A tyrosine on a loop between helices is the landmark of this site, with a hydrophobic patch and several charged side chains nearby. It belongs to the target, the replicative helicase inhibitor G39P N-terminal domain-containing protein from Erysipelotrichaceae, and the binder is a nanobody. All structures and binding outcomes here are computed predictions, with no measured affinities behind them.

Target sequence: MTKEETRDVLRVIRASYPHSFNKMSVDDKKDLLAVWSDMFVNDDPMLVMTAVKSYIRSNPSQFAPSVGQIVDLMSKLSNPNTIDADTAWNIVYKALSNSGYQAKEEFAKLPPEVQAGVGSPDQLRTWALMDVSEVQTVVMSMFKKGYSTRIKEKREFDKLPDNAKNLISGLTDSKKLTNG

Starting nanobody: QVQLQESGGGLVQAGGSLTLSCAVSGLISSIKIMGWFRQAPGKEREFVAAIPIAFGRTYYTDSVKGRFTISRDNAKNTVFLQMNSLKPEDTAVYYCAAEVTPGRGGSPDPDDFDYWGQGTQVTVSS

This is the structural model for those sequences.
Amino acid sequence: MTKEETRDVLRVIRASYPHSFNKMSVDDKKDLLAVWSDMFVNDDPMLVMTAVKSYIRSNPSQFAPSVGQIVDLMSKLSNPNTIDADTAWNIVYKALSNSGYQAKEEFAKLPPEVQAGVGSPDQLRTWALMDVSEVQTVVMSMFKKGYSTRIKEKREFDKLPDNAKNLISGLTDSKKLTNG
Amino acid sequence: QVQLQESGGGLVQAGGSLTLSCAVSGLISSIKIMGWFRQAPGKEREFVAAIPIAFGRTYYTDSVKGRFTISRDNAKNTVFLQMNSLKPEDTAVYYCAAEVTPGRGGSPDPDDFDYWGQGTQVTVSS
Repeated sequence: MTKEETRDVLRVIRASYPHSFNKMSVDDKKDLLAVWSDMFVNDDPMLVMTAVKSYIRSNPSQFAPSVGQIVDLMSKLSNPNTIDADTAWNIVYKALSNSGYQAKEEFAKLPPEVQAGVGSPDQLRTWALMDVSEVQTVVMSMFKKGYSTRIKEKREFDKLPDNAKNLISGLTDSKKLTNG
Repeated sequence: QVQLQESGGGLVQAGGSLTLSCAVSGLISSIKIMGWFRQAPGKEREFVAAIPIAFGRTYYTDSVKGRFTISRDNAKNTVFLQMNSLKPEDTAVYYCAAEVTPGRGGSPDPDDFDYWGQGTQVTVSS
């Protein structure tokens, strides 16, 4: 958001919570604008405003929302249809029937988050050629655990400001797994 | 080791039917995929049908889809190729093959199959 877009958001908050703002100095208001402008610098003003209005309509608190509360609502609004681990596994399991020779095609059909959980077409083929009992016990358990962890980590990452996201992305490399 | 022995070949008239059998012995638990290949005189060995052992949708070359069926009898360690509506162009030596070490996947490739039978002749007269 620009400073002007941030000013528009803060006007809506102030109109809804006048007692939280009625004793602020000019310097206090300038600092508030600077903090909110910085925290949402790369965020869509429509999404920020939607989250603010959602807080106002649904939260009985007399206190104005914090930046953290708005970021949390933005994350929930941006990810309404997250596939749970049980559903993700069922999608993978159905794909195994064709993955003896069509693993590339089957992998390409998977939702992006399920693709990340599988890792590669070669992994899908490997599972398709394994003993069914091992797939339905060991592989399923490891997949669901890793998938649930990945989804939780993505949600926590998505709550960060863009500058922190860029820094962490530069520090977080894909690990090469050496499994025999 | 895996040993494969084909049987059931012979002479049949066009439009007829034939069932090939492949007796499997040795280290059967190591097998990941069973397949049938064929080689006509002067041609390269070509894929006919395959069945992965675990999650087993069957696979067929286009020219045999709807006419040929691959199946297994686990109790007898036998793989079958049911051939219906036979055509003169189906005339070939038919080979049973086993893949123990999985290849790259994609299209079934003779080079990915580790063990082969000696072959059985199928001749379809017009």

Residues are numbered sequentially along each chain, not by an antibody scheme. At the start, the binder's Ile33, Ala50, Tyr59 and Pro108 gather around the landmark, target Tyr101, while binder Glu99 forms a salt bridge with target Arg125. Each mutant is made from, and compared with, the best design so far, called the parent sequence.

What does F113I do, given that the binder's Phe113, in CDR3, only grazes target Tyr101? The modelled interaction gets much weaker, and the mutant cannot be placed reliably on the target. So slight a contact does not explain the loss; the aromatic ring may instead support the shape of CDR3.

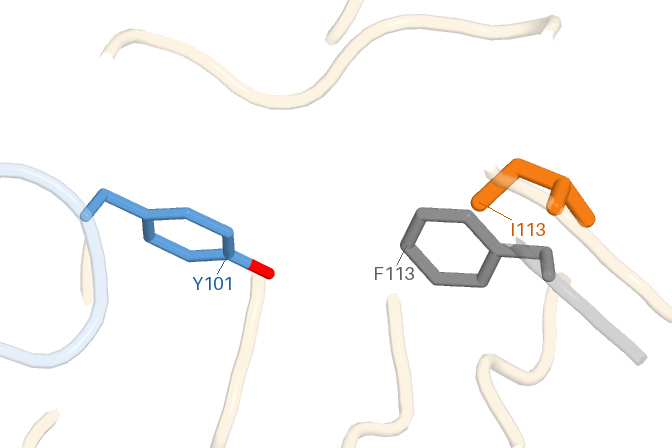
F113I near target Tyr101, with the old side chain gray, the new one orange and the target's residue blue. Dashes in these pictures mark polar contacts in a single prediction; some don't hold up in repeat predictions, and the text doesn't count them.

In CDR2, binder Tyr59 hydrogen-bonds to the backbone of target Asn98 and rests against target Tyr101 and Gln102. How does Y59R fare? It is predicted to be very harmful, and no dependable binding arrangement emerges. Arginine can donate hydrogen bonds, but probably cannot replace a rigid ring that positions its hydroxyl while covering the neighboring side chains.

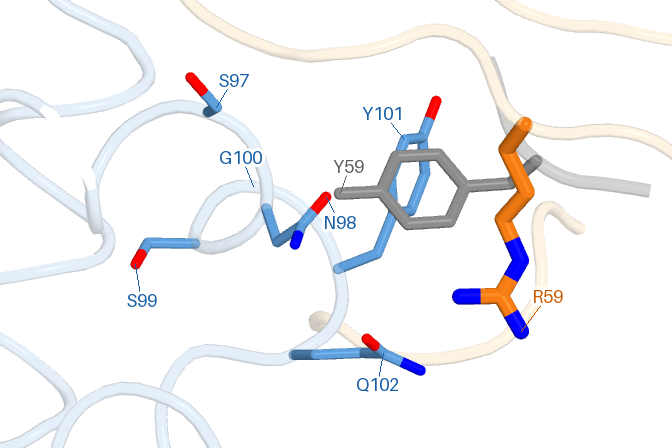
Y59R beside the target stretch from Ser97 to Gln102.

Binder Phe55, also in CDR2, lies among the target's hydrophobic Tyr93, Leu96, Ala128, Val132 and Val135. What follows from F55L? The mutant is a far poorer predicted binder, with no convincing placement. Leucine is hydrophobic too, so the patch seems to need the size or flat face of phenylalanine.

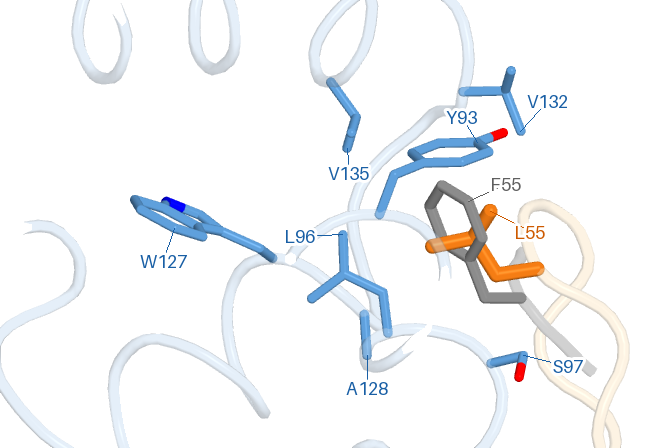
F55L among target residues including Tyr93, Leu96, Ala128, Val132 and Val135.

What about R57K, where the binder's CDR2 arginine lies against target Ser97 and Asn98 and hydrogen-bonds to the latter? This substitution is predicted to boost binding and joins the parent sequence. Lysine keeps the same contacts, and binder Lys32 now meets target Leu129. The local contacts do not explain the gain, though a slimmer side chain may let the nanobody settle differently.

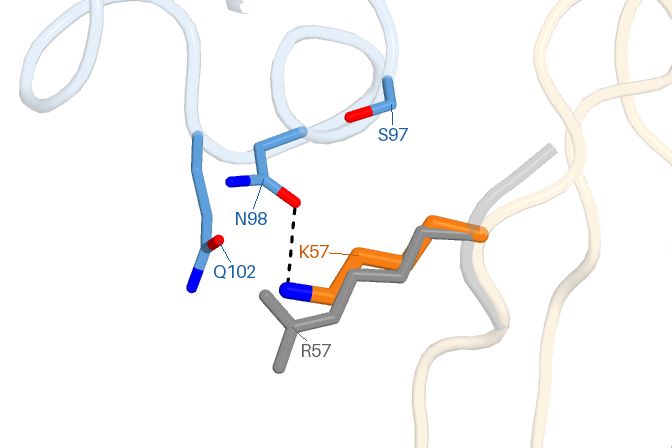
R57K with target Ser97, Asn98 and Gln102.

The backbone of binder Gly103, in CDR3, hydrogen-bonds to target Arg125. What is the effect of G103I? It is predicted to be strongly deleterious, leaving the geometry of the complex uncertain. A branched side chain may crowd this spot or prevent the backbone shape that the hydrogen bond requires.

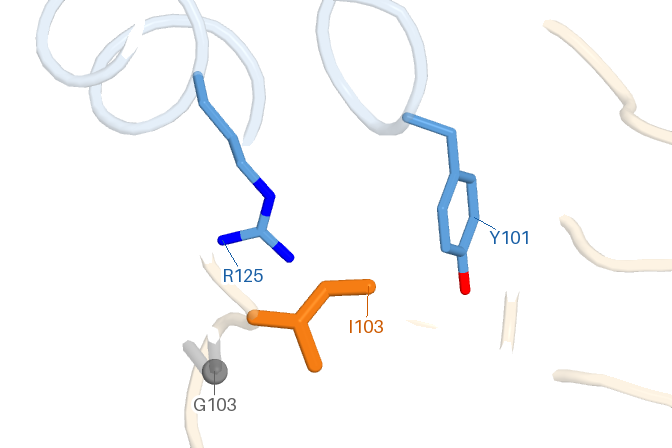
G103I with target Tyr101 and Arg125.

Binder Ala50, in CDR2, sits against target Tyr101. How does the interface respond to A50M? The modelled interaction becomes far weaker, and no trustworthy pose is found. Methionine likely needs more room than there is beside the tyrosine ring.

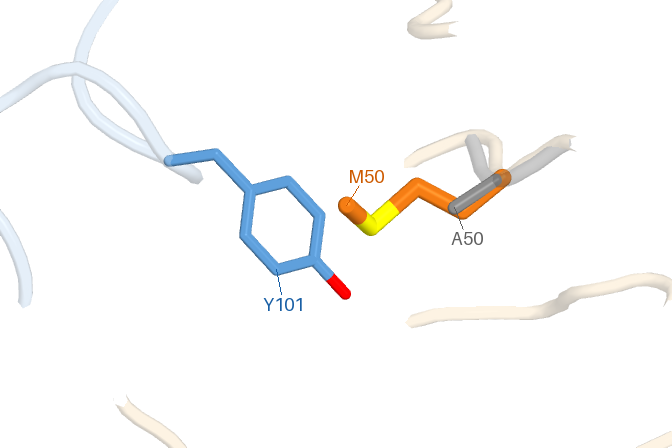
A50M laid onto the parent sequence's pose, beside target Tyr101.

What happens with T101N, at a binder CDR3 threonine that has no lasting contact with the target? The mutant is a poorer predicted binder. Asparagine makes no lasting contact either, so the interface offers no explanation; an effect on the loop's own conformation is possible.

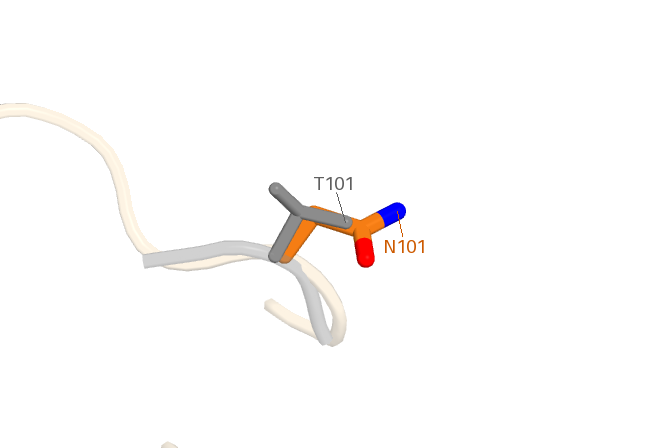
T101N, with no target residue close enough to be drawn.

Binder Gly106, further along CDR3, just brushes target Tyr101. Where does G106A lead? It is predicted to be neutral, and the parent sequence keeps glycine. Alanine makes the same faint contact, suggesting that a methyl group fits here but finds nothing useful to do.

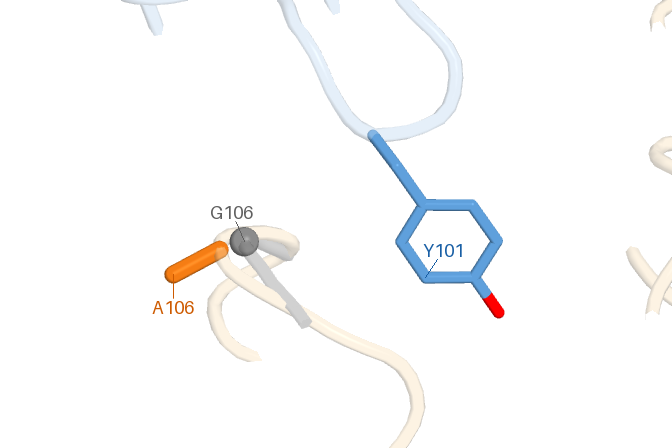
G106A beside target Tyr101.

How does P102K turn out, given that the binder's CDR3 proline leans on target Leu129? The modelled interaction gets stronger, and the substitution is carried forward with R57K. Binder Lys102 still meets target Leu129, and adds a salt bridge to target Asp122 and a hydrogen bond to target Thr126. Its hydrocarbon stem apparently stands in for proline while its charged tip reaches new partners.

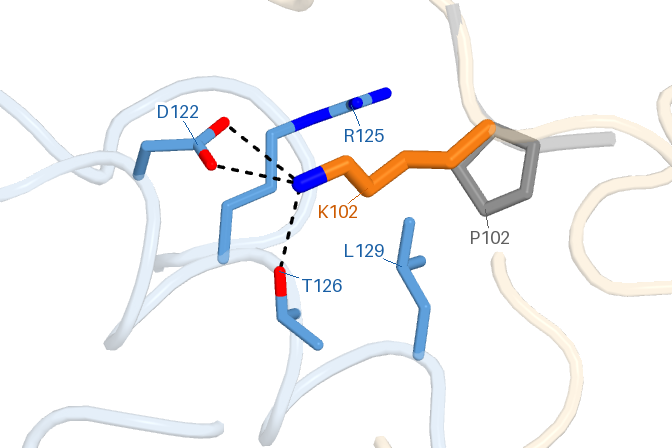
P102K with target Asp122, Arg125, Thr126 and Leu129.

In this parent sequence, binder Lys57 lies against target Asn98 and hydrogen-bonds to both it and target Gln102. What does K57N change? Predicted binding stays about the same, so lysine remains. Asparagine loses the bond to Gln102, keeps the one to Asn98 and touches target Ser97, while binder Ala50 regains contact with target Tyr101. A positive charge therefore seems dispensable here.

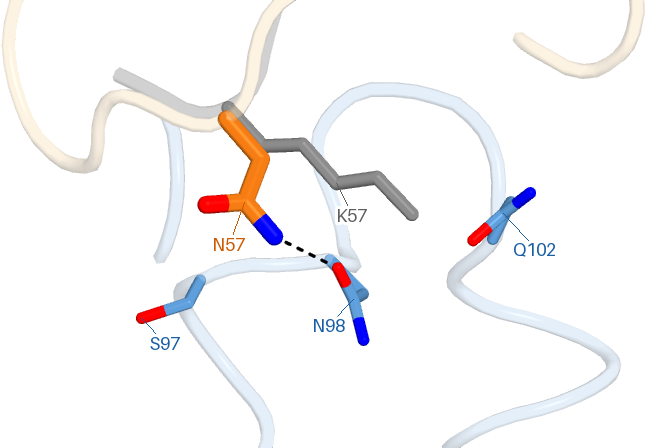
K57N with target Ser97, Asn98 and Gln102.

Binder Gly105, in CDR3, skims target Tyr101 and Arg125. What comes of G105A? It is predicted to diminish binding sharply. Alanine only grazes Arg125, although binder Ala50 gains contact with target Tyr101 and binder Lys102 settles against target Thr126. These contacts do not account for the loss; perhaps the loop needs backbone angles that glycine adopts most easily.

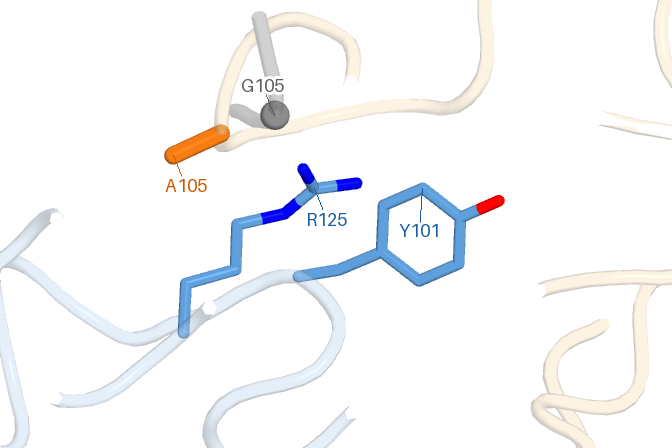
G105A with target Tyr101 and Arg125.

And G106E, at the binder glycine that lightly touches target Tyr101? This mutant is a better predicted binder and becomes the parent sequence. Glutamate forms a salt bridge with target Lys104, while binder Phe55 trades its contact with target Val135 for one with Ser97. Since alanine here is neutral, the benefit probably comes from the charge pair and not merely from replacing glycine.

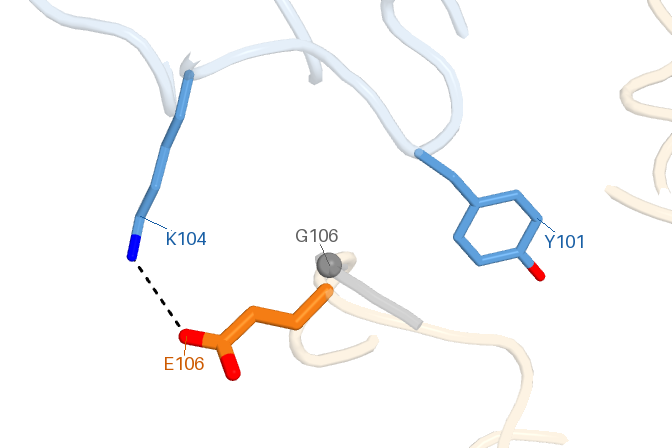
G106E with target Tyr101 and Lys104.

Binder Lys102 pairs with target Asp122, hydrogen-bonds to target Thr126 and lies along both Thr126 and Leu129. How does K102H compare? The substitution is predicted to be very harmful. Histidine retains only a packing contact with Thr126. Shorter and mostly uncharged at neutral pH, it seems unable to reproduce lysine's polar links.

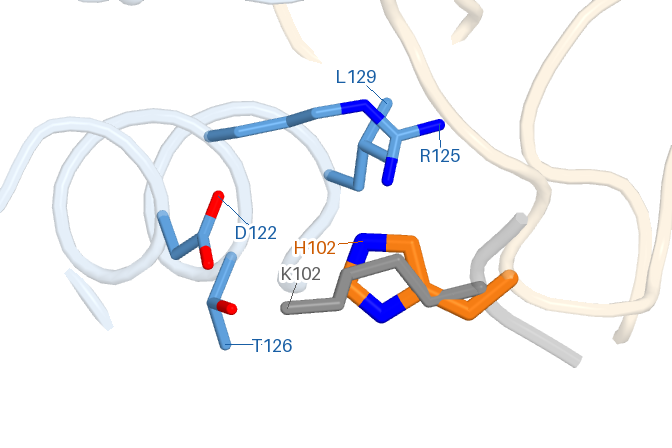
K102H with target Asp122, Arg125, Thr126 and Leu129.

What does G105D bring, now that binder Gly105 makes glancing contact with target Gly100, Tyr101 and Arg125? The modelled interaction gets much weaker. Aspartate rests against Arg125 without forming a salt bridge, binder Glu106 loses its bridge to target Lys104, and binder Phe55 shifts from target Ser97 back to Val135. As alanine is also harmful here, the likely problem is the loss of glycine more than the added charge.

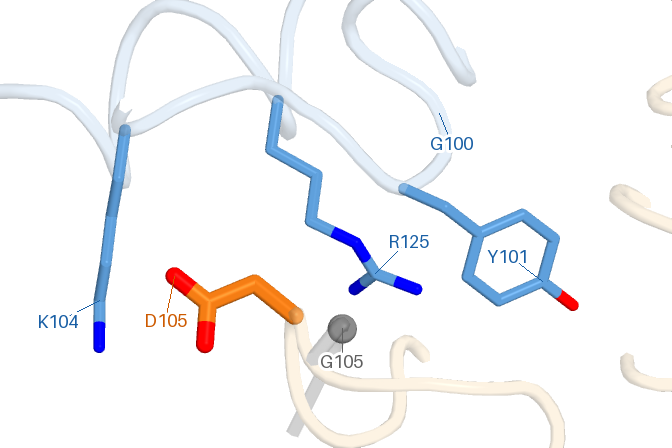
G105D with target Gly100, Tyr101, Lys104 and Arg125.

What results from K102V, which replaces the binder lysine spanning target Asp122, Thr126 and Leu129? It is predicted to diminish binding greatly. Valine touches Leu129 alone. Together with proline and histidine, it suggests that packing at this position is no substitute for a long side chain that reaches Asp122.

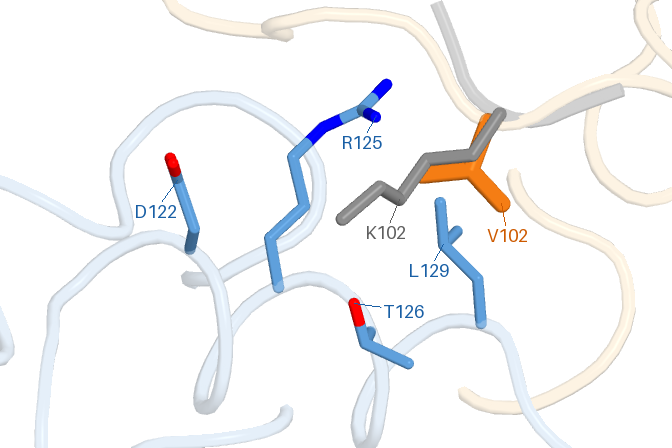
K102V with target Asp122, Arg125, Thr126 and Leu129.

The best design overall carries R57K+P102K+G106E. It is a far better predicted binder than the starting nanobody, although its interface is modelled with only moderate confidence.

Final sequence: QVQLQESGGGLVQAGGSLTLSCAVSGLISSIKIMGWFRQAPGKEREFVAAIPIAFGKTYYTDSVKGRFTISRDNAKNTVFLQMNSLKPEDTAVYYCAAEVTKGRGESPDPDDFDYWGQGTQVTVSS

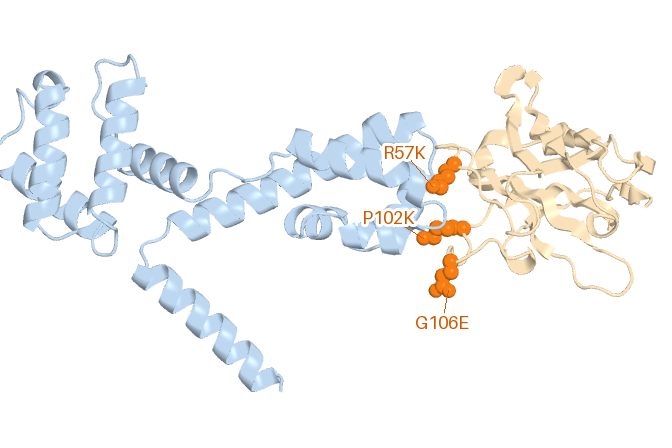
The whole final complex, with the target pale blue, the binder pale orange and the side chains that differ from the start as orange spheres.

The predictions favor a binder that fits closely around target Tyr101 and matches the charges nearby. In CDR2, that means phenylalanine at 55 for the hydrophobic patch, tyrosine at 59 for target Tyr101 and the Asn98 backbone, and a small residue at 50. At 57, lysine or asparagine can supply the hydrogen bond to target Asn98. In CDR3, they favor a long, positive side chain at 102 for target Asp122 and Thr126, and glutamate at 106 for target Lys104. Binder Lys32, Ile33, Glu99 and Pro108 also line the interface, though no mutant tests them.

The predictions disfavor replacing the binder's glycines at 103 and 105, adding bulk at 50, or giving up the rings at 55 and 59. They also favor keeping binder Thr101 and Phe113, which make little or no contact with the target but may hold CDR3 in shape.